Client: My target is a Bacteroides 3-hydroxylacyl-ACP dehydratase: MLLDNFYTILSSELSDSTAWIIQIELNPGHPVYQGHFPGHPVVPGVCLLQLIKECVEDIRQQKLQVAQVSSCKFLSAINPIVTPYISVALTFKETGEGILQLQAEGTVKEGIVKENIVKENSVKEYTIEENSVEENTVKNECFIKLKAALTPTV

My starting nanobody is: QVQLVESGGGLVQAGASLRLSCAASGSIFKYGLTIMGWYRQAPGKQRELVAAIRSGSGYTNYADSVKGRFTISRDRAKNMVYLQMNSLKPEDTAVYYCNFLYYVGTRRESSWGQGTQVTVSS

Co-folded model of the target and the binder:
Amino acid sequence: MLLDNFYTILSSELSDSTAWIIQIELNPGHPVYQGHFPGHPVVPGVCLLQLIKECVEDIRQQKLQVAQVSSCKFLSAINPIVTPYISVALTFKETGEGILQLQAEGTVKEGIVKENIVKENSVKEYTIEENSVEENTVKNECFIKLKAALTPTV
Amino acid sequence: QVQLVESGGGLVQAGASLRLSCAASGSIFKYGLTIMGWYRQAPGKQRELVAAIRSGSGYTNYADSVKGRFTISRDRAKNMVYLQMNSLKPEDTAVYYCNFLYYVGTRRESSWGQGTQVTVSS
């Protein structure tokens, strides 16, 4: 699988606003970051698209393919070492003939982990922030907006 | 509200081992569980981090004083976290608390257990 061990779905829930909210932890140790980019890991845009498609597949319990991308805006780069926690909001509806119209937004979850950079081979030590709950609301910044059509894979 | 229950504490001699367990209530499945950890507080001292593990990746972090002696692990399917404590020293005597960090929507939340006493006699 292209995205094997790339991320973990932490939770999936239908919100009051009729969007699915998926909480995700990115794996900063994934081999893709050795080449993208040495010393400056950035989540590749194509991996974000695949991740979003896989989130929809998980919700629908159905294999899908991207039939058309009508809009995709990459609003900021994601360093998975610095901001490993993201949230994906998914709204989709079936429009006939098995086509799903998808709107998706990805947001970064800031302020949950203070990083101690410890050493070697790009593996970093992460610590629990004991007194980080001064504010219960985590600042969210949108890093991707996507509109696409998905169809079943046979 | 997530409730946490620790178990496995006790009185042991220096050099012995103990294994702590922490179980989360089933409601945690609705939230984005991020980090699970163990803290400890000795009498007259501030609570300190002992070990932490990321729910997704499994990356761990340890206090310098316990590196090589303690091992944190988790079972994501059961929402359990464990602390294997080997080569215990009198300095490890404390109340040990488990802590889970998780998202509830846009809010970051944490839950603490009631604590389990570990006493290491010389």

How does it sit?

Consultant: Numbering sequentially along each chain, CDR1's T34 rests on target Y85, while binder I35, Y39 and L101 meet target I128. In CDR2, G56 and S57 hydrogen-bond to target E25, and Y59 lies against target P28. In CDR3, Y103 touches target Y85 and K109, and R108 reaches target I112 and S132. All structures and outcomes here are computed, with no laboratory measurement.

Client: Is the A52F, G56S, S57P variant worse at binding than the start?

Consultant: Yes, it is predicted to be far worse, with no reliable pose. A52 has no steady contact, but G56 and S57 both bond to target E25. Proline lacks serine's hydroxyl and backbone NH, so it could break that anchor, though any of these mutations may contribute.

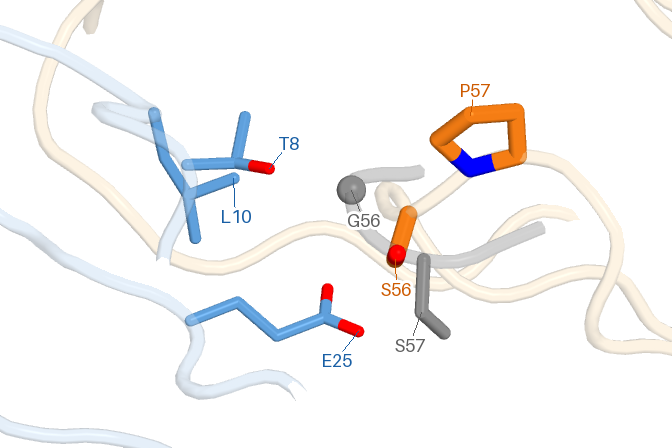
G56S and S57P overlaid on the earlier pose, with old side chains gray, new ones orange, and target T8, L10 and E25 blue. These views use one predicted model apiece and draw its polar contacts as dashes; the text follows the consensus of the predictions, so the two can differ.

Client: Suppose L101V and R108E were present. Would this be a poorer binder?

Consultant: Yes, a poorer one in the prediction, and its placement is uncertain. Valine shortens the side chain on target I128, and glutamate reverses the charge beside target I112. Either could matter.

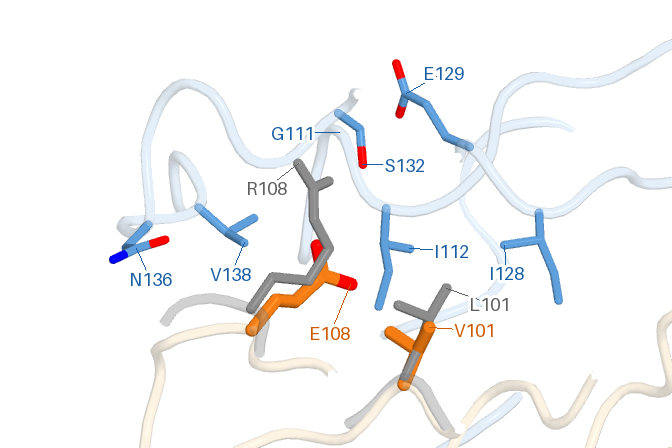
R108E and L101V overlaid on the earlier pose near target I112, I128 and S132.

Client: Should I expect Y103F to boost binding?

Consultant: Yes, a boost is predicted, making this the running best. The ring keeps target Y85 and K109 and adds I112 and V138, so shedding the hydroxyl may suit those greasy neighbors in this pose. Binder Y59 also gains a hydrogen bond to target N27.

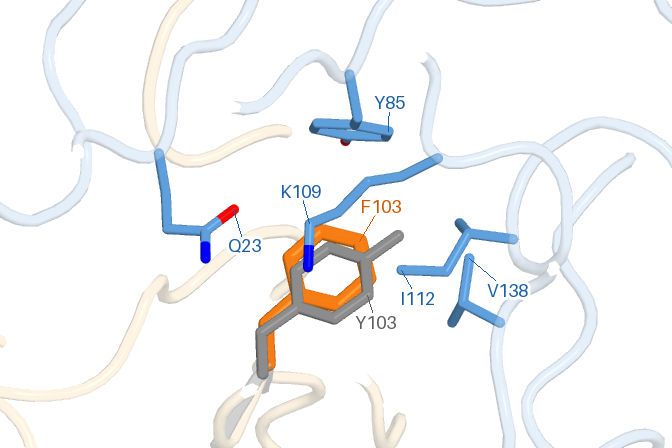
Y103F beside target Y85, K109, I112 and V138.

Client: Could N99Y, L101W and F103M strengthen binding?

Consultant: No, they are expected to weaken it greatly, leaving no dependable pose. N99 has no steady contact and L101 only grazes target I128, so large rings may not fit. Methionine also gives up the aromatic packing at 103.

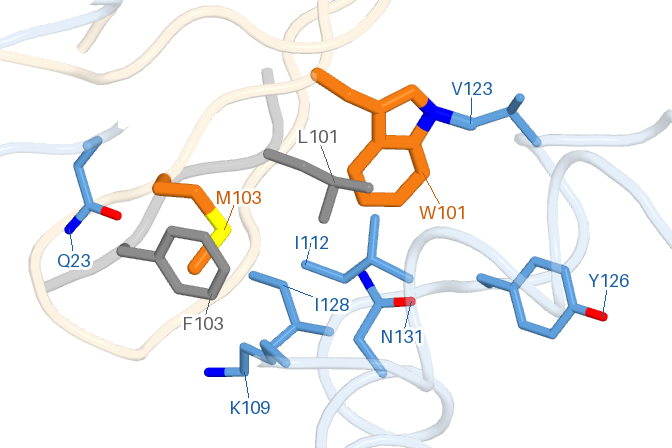
F103M and L101W near target K109, I112 and I128.

Client: Before I put T34S on the order sheet, does it hurt binding?

Consultant: Yes, predicted binding suffers badly, and no clear pose emerges. Serine keeps the hydroxyl but loses a methyl, suggesting that nonpolar contact with target Y85 matters.

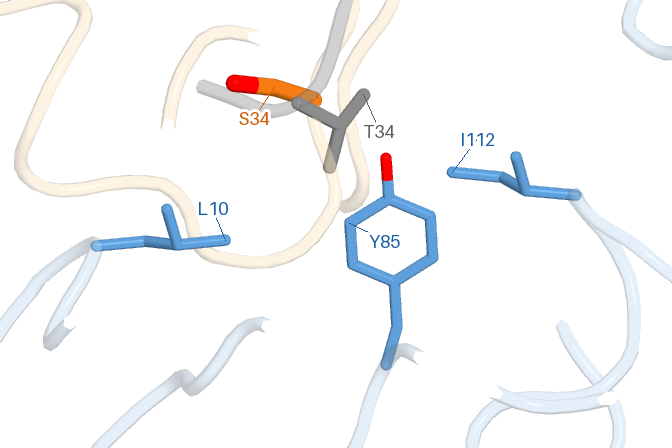
T34S overlaid on the earlier pose near target L10, Y85 and I112.

Client: Is the I35F variant worse than the running best?

Consultant: Yes, it is computed to be much worse. I35 now rests on target Y126. A rigid ring may be too bulky there, though the variant has no trustworthy pose to confirm it.

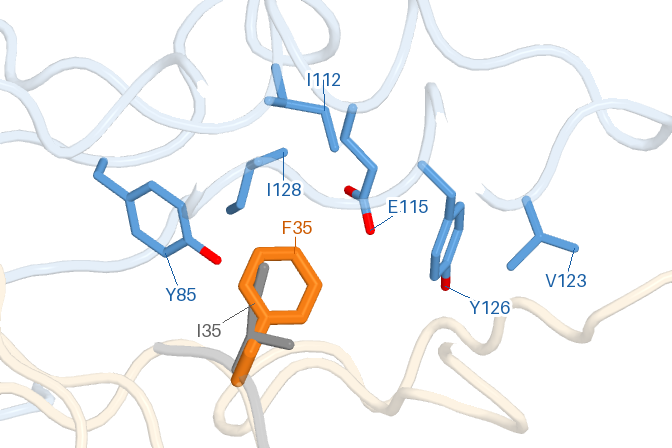
I35F near target Y85, Y126 and I128.

Client: Suppose R108I were present. Would binding be poorer?

Consultant: No, it is predicted to be better, and R108I joins Y103F in the running best. Arginine's hydrogen bonds to the backbone of target G111 and N136 disappear, while isoleucine nestles against target I112, V133 and V138, plausibly a better match for that hydrophobic patch. The pose shifts, and binder T34 gains a backbone hydrogen bond to target Y85.

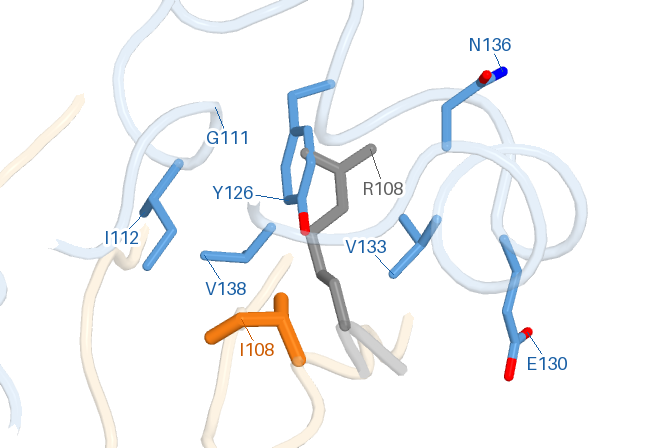
R108I beside target I112, V133 and V138.

Client: Should I expect Y59E, I108E and S110E to boost binding?

Consultant: No, expect a steep decline, with no convincing pose. Charges replace the side chains covering target P28 and the I112 patch, and another lands near target E130. Lost packing and repulsion are both plausible.

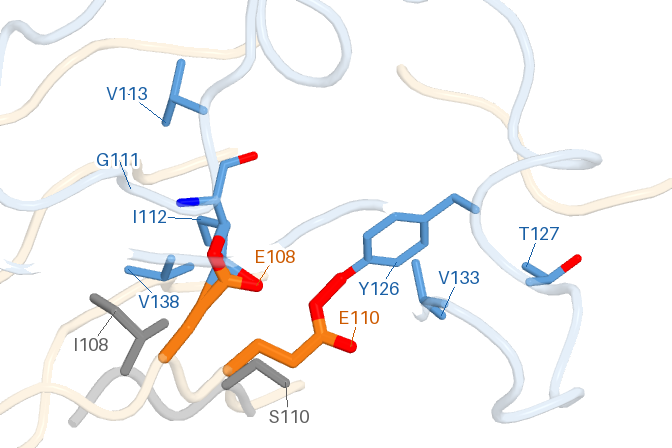
I108E and S110E near target I112, V133 and V138.

Client: Could S110N improve affinity?

Consultant: No, modelled binding stays level, so it is not kept. The pose shifts, trading a glancing contact with target E130 for one with V133.

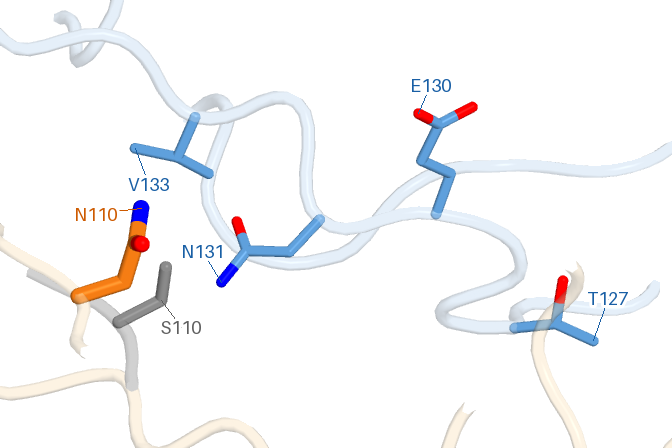
S110N near target E130 and V133.

Client: Before I order G56N, does it hurt binding?

Consultant: Yes, predicted binding drops sharply and the pose becomes uncertain. G56 bonds to target E25 through its backbone, and the loop may need glycine's small size or flexibility. That would also fit the trial containing G56S.

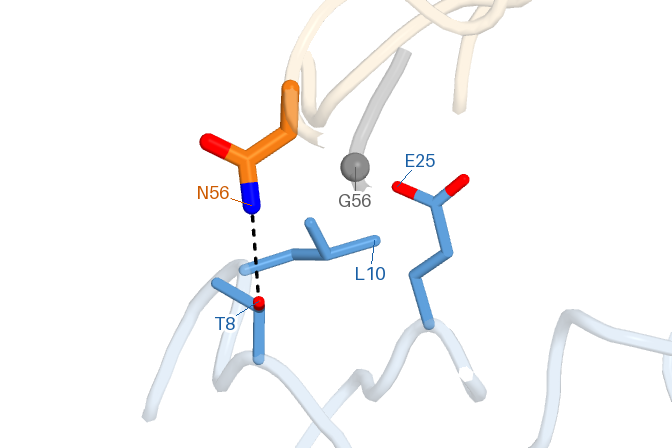
G56N near target T8, L10 and E25.

Client: Is the T34N, Y59K variant worse than the running best?

Consultant: Yes, far worse by prediction, with no settled placement. Asparagine puts a more polar group against target Y85, and lysine removes the ring on target P28. This trial cannot separate their effects.

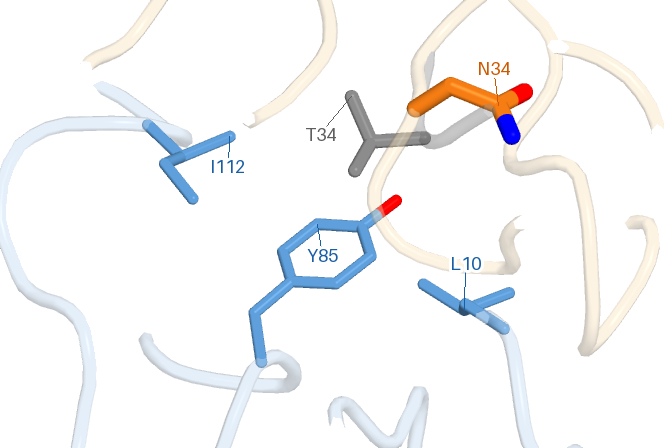
T34N overlaid on the earlier pose near target L10, Y85 and I112.

Client: Suppose G32R, G105S and R107K were present. Would this be a poorer binder?

Consultant: Yes, a much poorer one is predicted, without a reliable pose. G32 only brushes target L10 and S11, G105 target E13 and Q23, and R107 target E134. Such light contacts explain little, though the glycines may shape their loops.

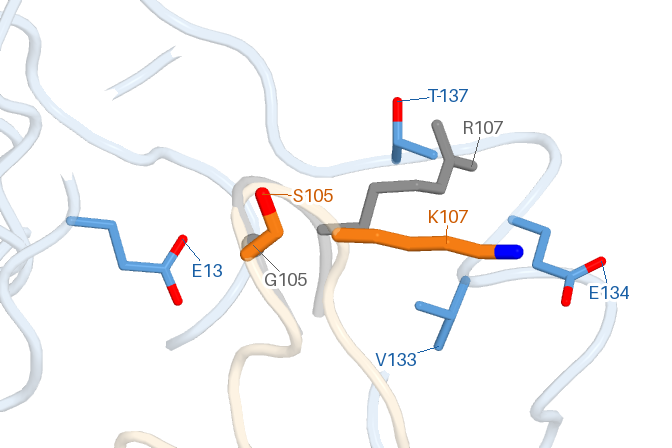
R107K and G105S overlaid on the earlier pose near target E13 and E134.

Client: Should I expect S55Y, F103Y and S110N to boost binding?

Consultant: Yes, a boost is predicted, and all three enter the running best. In a shifted pose, position 55 goes from skimming target E25 to resting on L10. The restored Y103 hydrogen-bonds to target Q23, which phenylalanine's ring cannot do, while N110 has no steady contact. The tyrosines are plausible contributors, but neither is isolated.

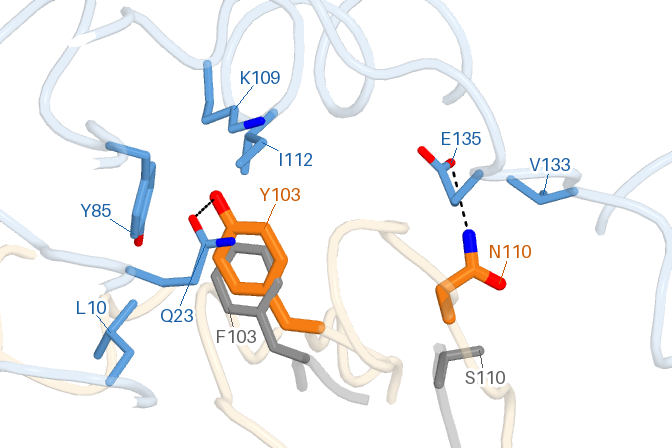
F103Y and S110N with target L10, Q23 and K109.

Client: Could I35L strengthen binding?

Consultant: No, computed binding stays level, so I35 remains. Leucine keeps target I112 and exchanges Y85 for N116, apparently an even trade.

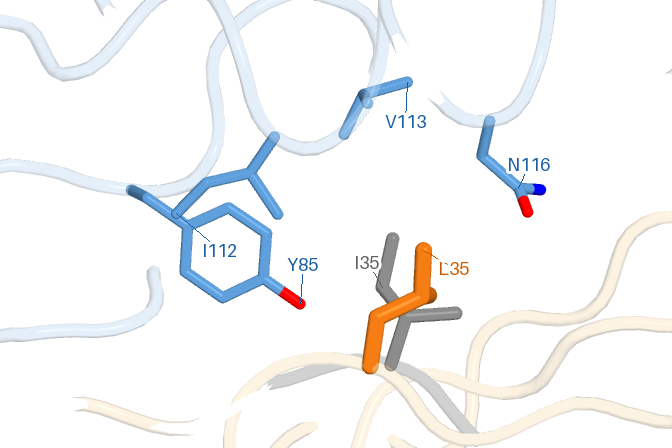
I35L beside target Y85, I112 and N116.

Client: Before I order N110R, does it hurt binding?

Consultant: No, it is predicted to be essentially neutral and is not kept. Arginine reaches target N131 as the pose shifts, but the added contact brings no evident benefit.

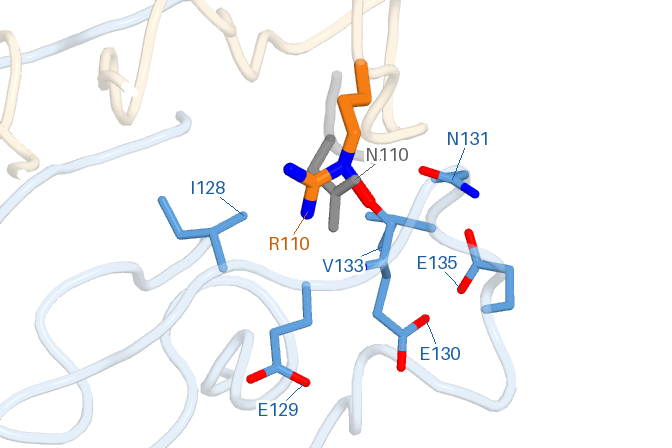
N110R near target E130, N131 and V133.

Client: Is the T34L, I35L variant worse than the running best?

Consultant: No, it is predicted to be better, and both mutations are kept. L34 preserves the backbone bond and packing with target Y85, while L35 loses target I112 and only grazes Y85 and N116. The pose shifts, bringing binder T106 onto target I21 and binder I108 onto target K109. Since I35L alone is neutral, the larger nonpolar side chain at 34 probably helps, alone or through the pairing.

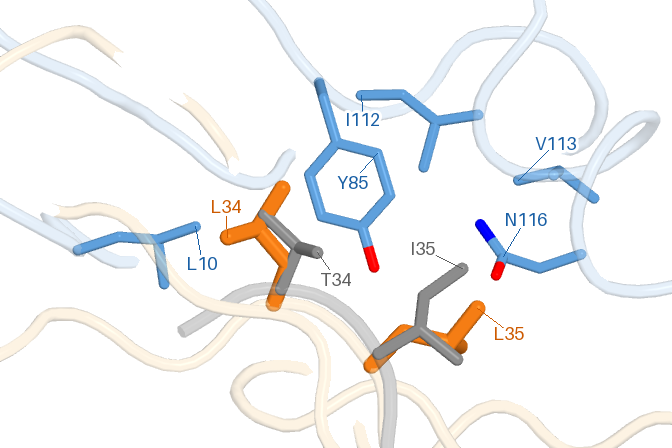
T34L and I35L near target Y85, I112 and N116.

Client: Suppose I28T and L101V were present. Would binding be poorer?

Consultant: No, it is modelled as about as good as before, and neither is kept. Position 28 has no steady contact either way, and valine loses only faint contacts with target I112 and I128 as the pose shifts.

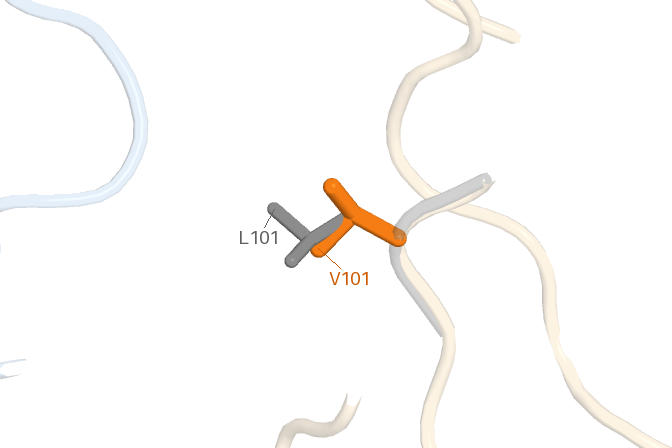
L101V with the old binder overlaid on the new pose and no target residue close enough to draw.

Client: Should I expect I28T alone to boost binding?

Consultant: No, expect no change, so the running best stands. The pose moves, but neither side chain engages the target steadily.

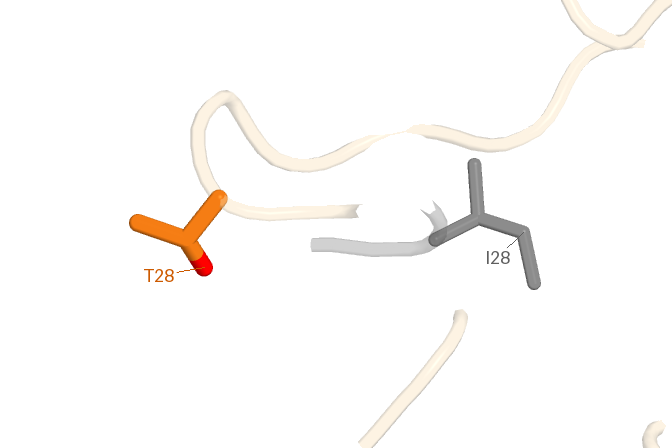
I28T with the old binder overlaid on the new pose and no target residue close enough to draw.

Client: Which design comes out best overall?

Consultant: The one carrying T34L, I35L, S55Y, R108I and S110N, with Y103 restored: QVQLVESGGGLVQAGASLRLSCAASGSIFKYGLLLMGWYRQAPGKQRELVAAIRYGSGYTNYADSVKGRFTISRDRAKNMVYLQMNSLKPEDTAVYYCNFLYYVGTRIENSWGQGTQVTVSS

It is predicted to bind far better than the start, with a confidently modelled interface.

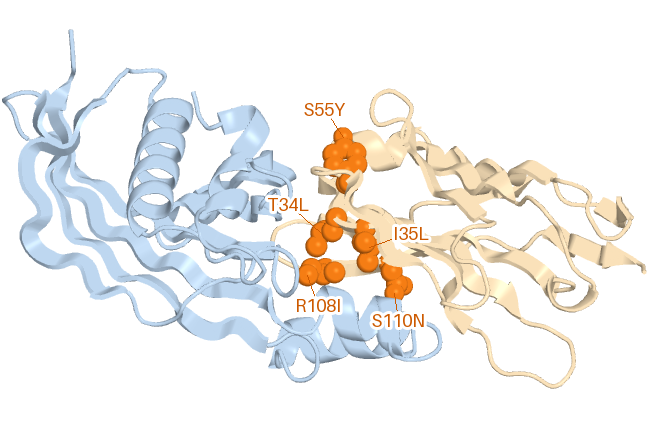
The final complex, with the target pale blue, the binder pale orange and side chains that differ from the start as orange spheres.

Client: What does this target want from a binder?

Consultant: The predictions favor nonpolar packing framed by hydrogen bonds: leucine at 34 against target Y85, isoleucine at 108 against target K109 and I112, and an aromatic ring at 103. Whether that ring benefits from a hydroxyl seems to depend on the pose; in the best design it bonds to target Q23.

In CDR2, they favor keeping G56 and S57 on target E25, with Y59 on target P28 and R54 bonding to the backbone of target P80 and I81. Binder position 35 accepts isoleucine or leucine, while 28 and 110 look tolerant.

They disfavor serine at 34, phenylalanine at 35 and replacing G56. Asparagine at 34, charges at 59 and glutamate at 108 also look risky, though that evidence comes only from combined mutations.